# Designing a nanobody against lumazine synthase

A protein surface that mixes charged and greasy side chains poses an awkward problem. A binder gains by covering the greasy ones, but in doing so it strips water from their charged neighbours. The site here, on 6,7-dimethyl-8-ribityllumazine synthase from Protochlamydia amoebophila, was such a mixture, spread mostly over helices and loops.

Target sequence: MKEYKGKLNISKARIGIVISRFNETITKNLLEGSLDELERYGISTQNLPVAWVPGAFEIPLIAKQMALSGEFDAIICLGAIIRGTTPHFDYVASQSAAGILNVSLEINLPVVFGILTTDTVEQAMERSGVKMGNKGREAVQTAIEMIDLTDQLSLLRNHPHSSTANNTSVCK

Starting nanobody (VHH): QLQLVESGGGLVQAGGSMRLSCAASGSVENYVMGWHRQAPGKQRELVAAIKREHIYYDDSVKGRFTISRDNTKNTVYLQMNSLKVEDTAVYYCARYSKTPGALDYWGQGTQVTVSS

Backbone model:
């Protein structure tokens, strides 16, 4: 058995952040958690790109544009969606999650879902640095692990036993 | 369009050393860069590859070959030590596409001949 596991030891990763302004008190806490965790891994946050969007529904579009730029090894998406009295919560939560997943799979790049989807404001605050950890910090750990894992796996497609390519077939 | 040009090949006695270079007309940073070889009558095989801090070597060259890169010169190297006759092949440099289904870029190759 050969296991592939991402290490939490990459200090030169290029990280971009997309963050929603909706529920900004909570999302700012998520951002602070992300920035602190990045610094703890030795990833400078001084010039780290952070794009603010109005709400979580807008996150996938901007994550896609950042991913397509080729400037990032992973994108972290931060937001807070808190259930209200209408079905709006369900639409925004499901579509933002699906959009983030679709960007990641389409571009073949880690795009991390660091969005809180909770029933109450209190639950969201608890997961943004009060007593239940910080989802923004966890999102960084996920990004770093996925970068390292995908780097390891990117070397596999060149394994000797699967090579049938020649230089004439790849010049196009 | 990216161009990859290998150099440094030639004739060397068994036990000798040789360093191959692959000059790229564009960035090699943050791409998988690889060295492949094709011996006469055999299929092309991966020799070594590098992505960020991760390096792969084929078992037949591990401990003898070292892949490295210089991102400021857009150049990838293959240091080959303790060369054997079975290392004789055309060596190709490649930059692999990040996009699934897209074509990789390949150089035209450099001949390495190891004499006994």

Every structure and binding verdict here came from prediction, not measurement. Each trial mutated the best design so far, called the parent. Numbering runs sequentially along each chain rather than following an antibody scheme, and residues belong to the nanobody unless identified as the target's.

Trial 1. With V32P+K98P, the nanobody was predicted to grip the target worse. In CDR1, V32 had rested against target S154 and L155, while K98 in CDR3 had sat near the like-charged target R14. The prolines only grazed the target, and the pose moved. Lost packing or a stiffened backbone may have outweighed any relief from repulsion, and the pair was dropped.

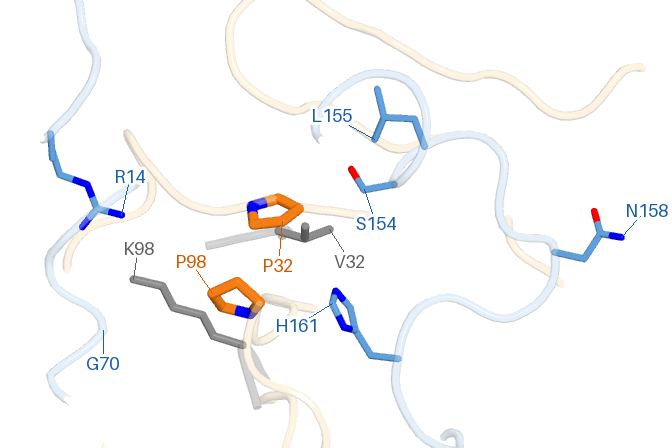
V32P+K98P with target R14, S154, L155 and H161; old side chains are gray, new ones orange and target residues blue. The close-ups each come from a single predicted structure, whose polar contacts are dashed; the text counts only contacts that most of the models share.

Trial 2. With P100R+A102L, predicted binding improved. In CDR3, P100 had leaned on target N108, and R100 added packing and a backbone-to-backbone hydrogen bond with target I107. L102 brushed target L68, S69 and G70, where alanine had made no lasting contact. As the nanobody resettled, K98 left target R14 for a salt bridge with target D73. Removing proline plausibly freed the backbone to pair, though neither mutation was tested alone. Both entered the parent.

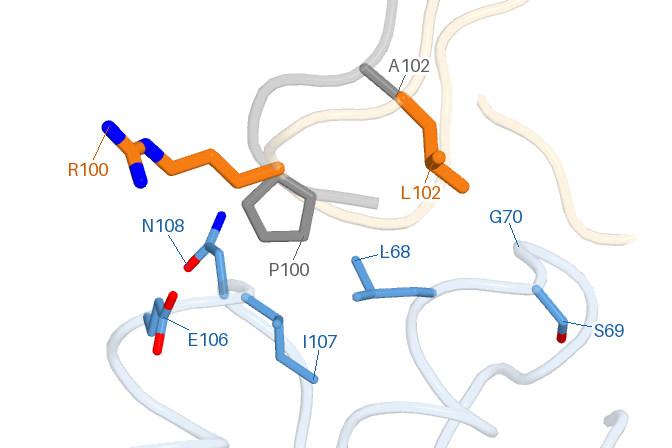
P100R+A102L with target L68, G70, I107 and N108, the old binder overlaid on the new pose.

Trial 3. When Y56K was introduced into the parent, modelled binding was essentially unchanged. Lysine kept this CDR2 position's contact with target L155 and added a hydrogen bond to its backbone, but K98 lost one to target E71. The changes may have cancelled, and tyrosine stayed.

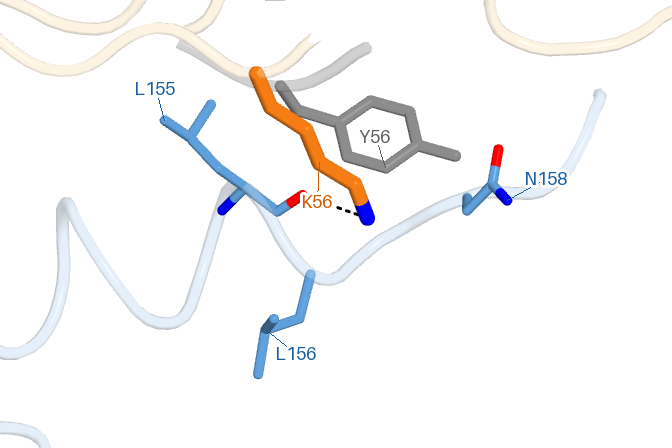
Y56K beside target L155, L156 and N158.

Trial 4. The Y56L change was neutral for predicted binding. Leucine also lay against target L155 and reached target H159. That contact apparently needed no aromatic ring, but the swap offered no advantage and was not kept.

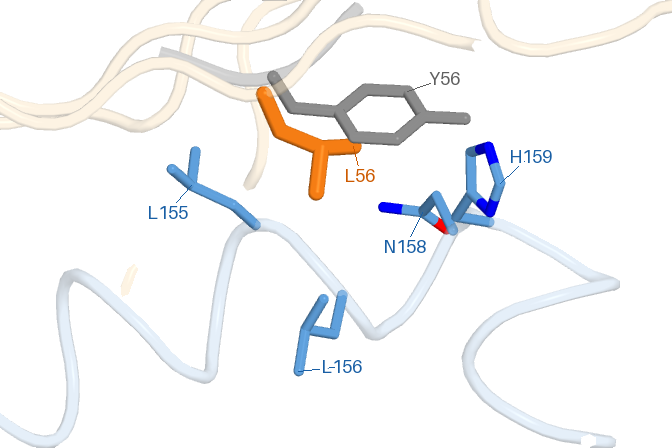
Y56L with target L155, N158 and H159.

Trial 5. The K51I mutant showed enhanced binding in the model. In CDR2, K51 had pressed against D151 and L155 on a target helix, forming a salt bridge with the aspartate. Isoleucine kept the packing without the bridge, and N30 settled against target R14 and D73. Perhaps dehydrating a lysine beside a leucine had cost more than the ion pair repaid. K51I was carried forward.

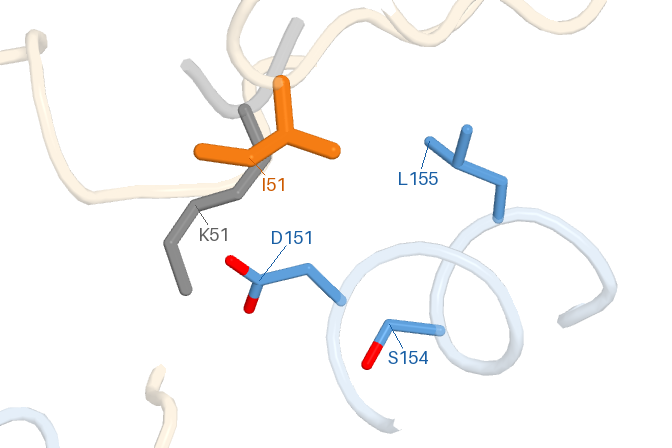
K51I with target D151, S154 and L155.

Trial 6. The T99W variant was predicted to bind about as strongly as the parent. Threonine in CDR3 had only skimmed target A67, L68, I107 and L109. Tryptophan packed against target D73 and L109 and hydrogen-bonded to the backbone of target F72. However, R52 and E53 lost salt bridges as the pose moved, possibly offsetting the gain. T99 remained.

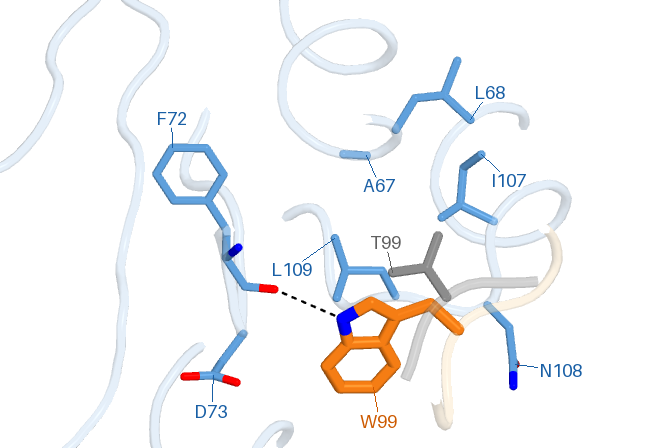
T99W among target L68, F72, D73 and L109.

Trial 7. With E29V+A49M, the computed grip was about the same. Valine in CDR1 touched target K12 as glutamate had, while methionine in CDR2 firmed up a faint contact with target L155 and reached target N158. The added nonpolar surface brought no net benefit, and neither mutation was retained.

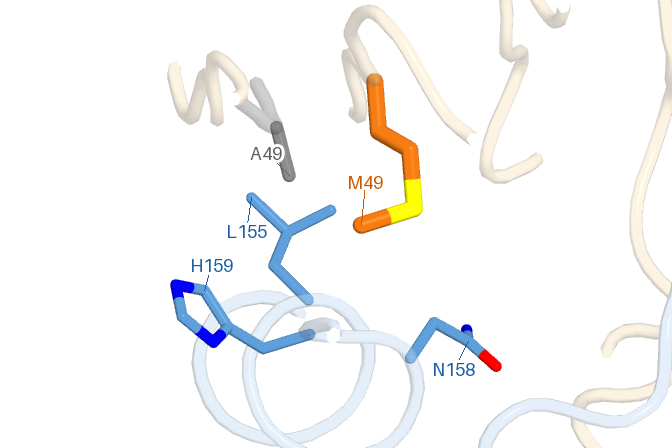
A49M with target L155, N158 and H159.

Trial 8. With Y56W, predicted binding held steady. Tyrosine only grazed target L155 in this parent, and tryptophan lay against target R157 instead. Charged, aliphatic and larger aromatic replacements had now all made little difference, suggesting a tolerant position. The parent stood.

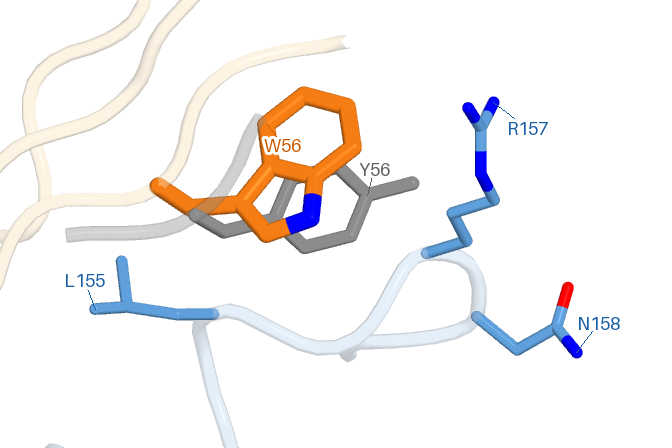
Y56W near target L155, R157 and N158.

Trial 9. Introducing I51V+K98Q left modelled binding essentially unchanged. Valine preserved the packing against target D151 and L155. Glutamine gave up lysine's salt bridges to target D73 and D151, but touched target H161 and used its own backbone to hydrogen-bond to target N108. Those bridges seemed replaceable, at least in this pairing, which was not adopted.

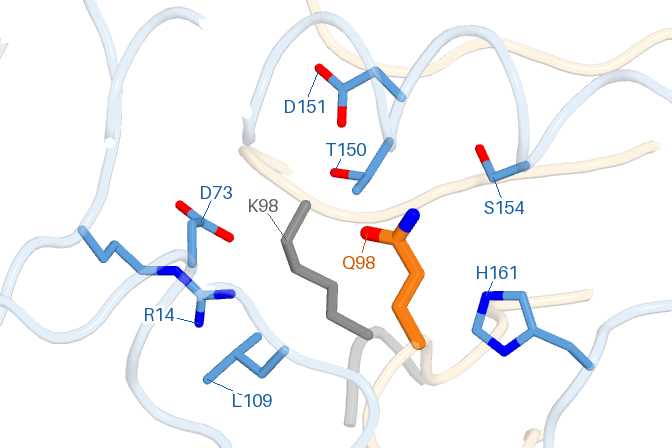
K98Q with target D73, D151 and H161.

Trial 10. The L102H change hurt predicted binding. Leucine had made only glancing contact with target L68, S69 and G70, whereas histidine packed there and hydrogen-bonded to the backbone. Yet the pose moved, and N30 and Y31 lost contacts with target R14, D73 and G70. The closer local fit may have come at CDR1's expense, and L102 stayed.

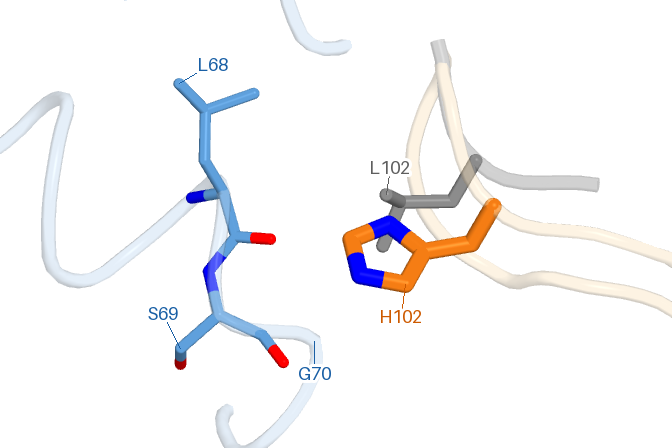
L102H beside target L68, S69 and G70.

Trial 11. The H54M mutant showed diminished binding in the model. In CDR2, histidine had hydrogen-bonded to target D148 and nestled against it and target Q152. Methionine touched target D151 and Q152, but its side chain could donate no hydrogen bond. This acidic stretch of helix probably preferred a polar partner, and H54 was retained.

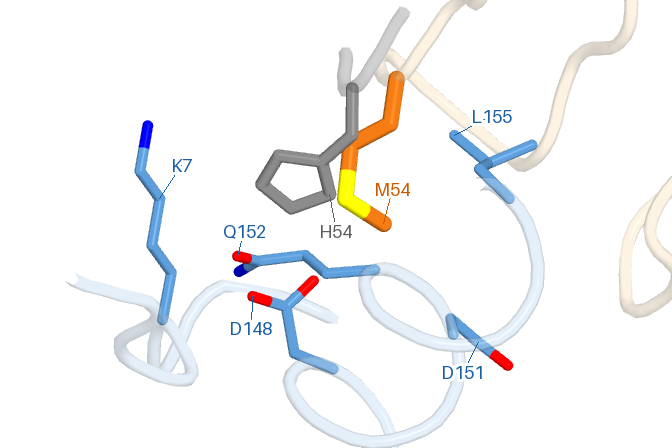
H54M with target D148, D151 and Q152.

Trial 12. The Y96R variant was predicted to bind more strongly than the parent. Tyrosine at this CDR3 position had no consistent contact in the parent. Arginine reached the backbone of target S154 with a hydrogen bond, despite approaching the positive target R157. In the adjusted pose, R52 regained a salt bridge to target D73, and Y56 packed against target L155. Either the new bond or the wider rearrangement could have helped. Y96R joined the parent.

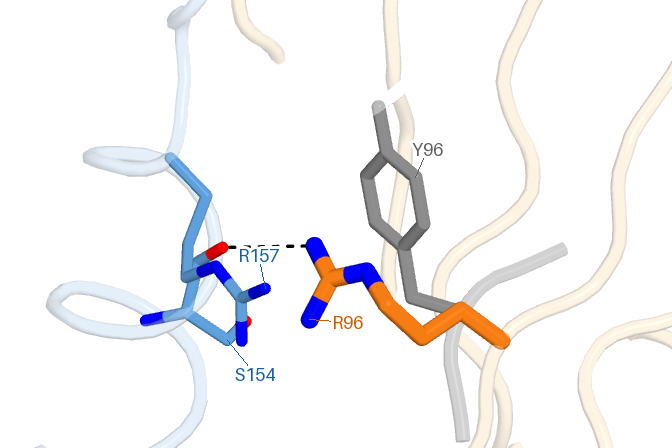
Y96R with target S154 and R157.

Trial 13. With E29A+I51M, the nanobody was expected to grip the target worse. Alanine lost glutamate's contact with target K12, and neighbouring N30 and Y31 let go of target D73 and R14. Methionine touched target D151 and L155, as isoleucine had. A loosened CDR1 or the more flexible methionine could have been responsible, and both mutations were discarded.

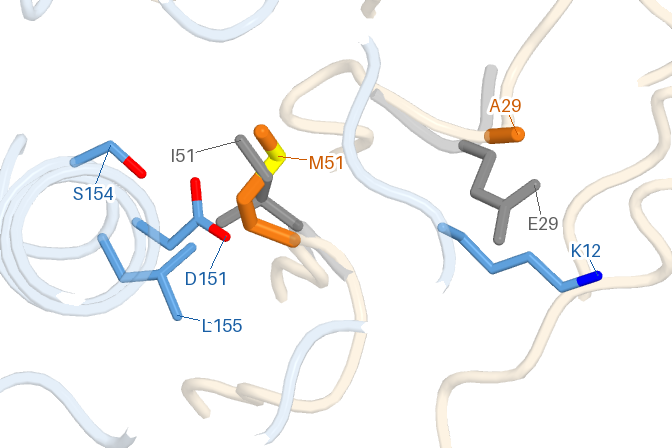
E29A+I51M with target K12, D151 and L155.

Trial 14. With R100H, computed binding held steady. Histidine lost arginine's hydrogen bonds to the backbone of target L105 and E106, yet kept the backbone pairing with target I107 and the packing against target I107 and N108. These shared contacts probably mattered more than arginine's reach. R100 stayed.

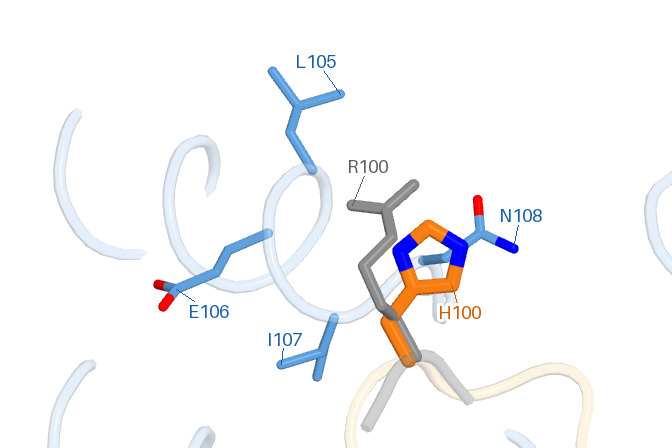
R100H alongside target L105, E106, I107 and N108.

Trial 15. When R96L was introduced, predicted binding was essentially unchanged. Leucine gave up the hydrogen bond to target S154, escaped the like charge of target R157 and rested on target N158. Arginine's bond therefore looked dispensable, though the parent kept R96.

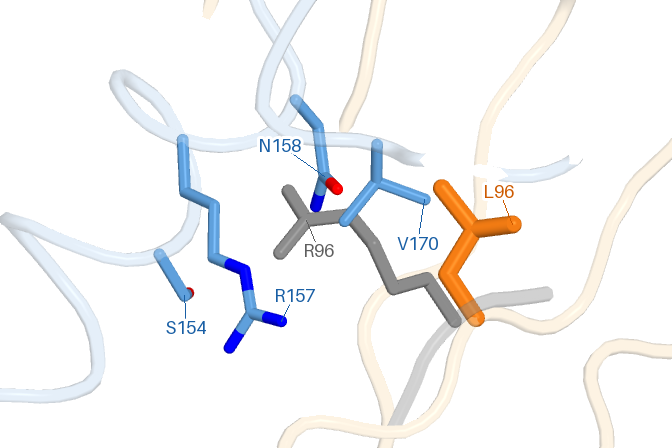
R96L with target S154, R157 and N158.

Trial 16. The R96F change was neutral for modelled binding and was not kept. Phenylalanine traded the bond to target S154 for packing against target R157, a common pairing of ring and arginine. Since leucine and phenylalanine both matched arginine, the earlier gain may have come mostly from removing tyrosine. The contacts did not show why tyrosine fared worse.

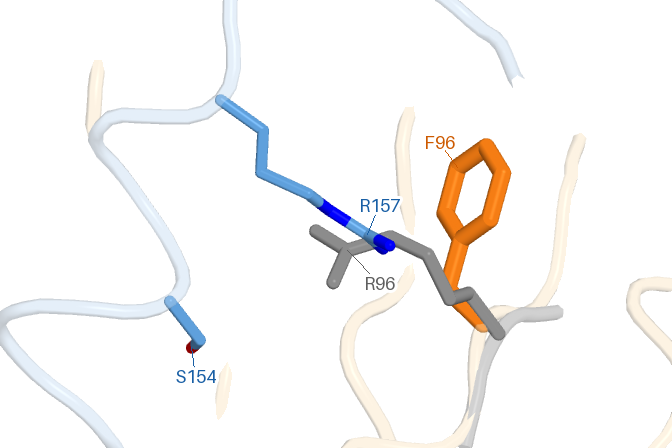
R96F beside target S154 and R157.

Trial 17. The I51K mutant showed greatly diminished binding in the model. Lysine restored the salt bridge to target D151 and still packed against target L155, but the pose moved and E29, N30 and Y31 lost contacts with target K12, D73 and R14. Lysine had now trailed isoleucine in two backgrounds, supporting the idea that charge was costly here. I51 stayed.

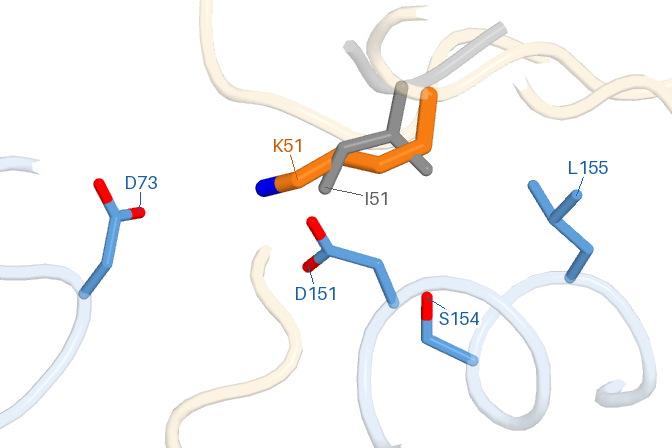
I51K with target D73, D151, S154 and L155.

The best design overall carried K51I+Y96R+P100R+A102L. It was predicted to bind far better than the starting nanobody, with a confidently modelled interface.

Final sequence: QLQLVESGGGLVQAGGSMRLSCAASGSVENYVMGWHRQAPGKQRELVAAIIREHIYYDDSVKGRFTISRDNTKNTVYLQMNSLKVEDTAVYYCARRSKTRGLLDYWGQGTQVTVSS

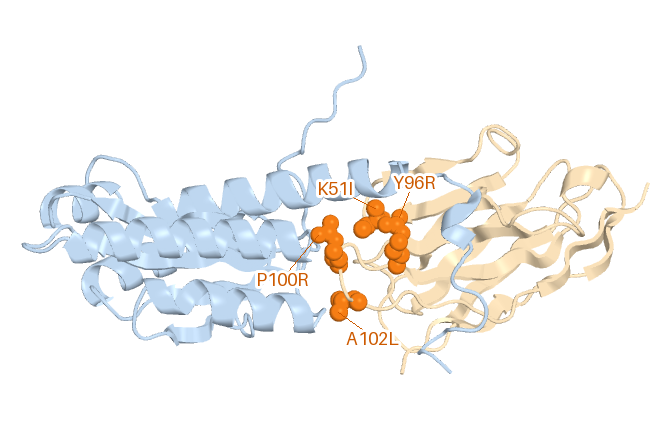
The whole final complex, with the target in pale blue, the nanobody in pale orange and side chains that differ from the start as orange spheres.

The predictions favored a binder that met the target helix bearing D148, D151 and L155 with mixed chemistry. Position 51 suited a compact, branched, nonpolar side chain, either isoleucine or, alongside K98Q, valine. Position 54 did better with hydrogen-bonding histidine than with methionine. R52 and K98 supplied salt bridges to target aspartates, although R52 was never varied and K98 appeared replaceable.

In CDR3, the predictions favored a residue at 100 whose backbone could pair with target I107, as arginine and histidine did. Leucine was preferred to histidine at 102, while arginine, leucine and phenylalanine all served at 96. Positions 56 and 99 tolerated the replacements tried. In CDR1, E29, N30 and Y31 held the patch around target K12, R14 and D73, and several designs with weaker predicted binding lost contacts there.

The predictions argued against lysine at 51 above all, and also against tyrosine at 96 and the pairs V32P+K98P and E29A+I51M. On this surface, an added salt bridge or hydrogen bond had to be weighed against what the rest of the interface gave up.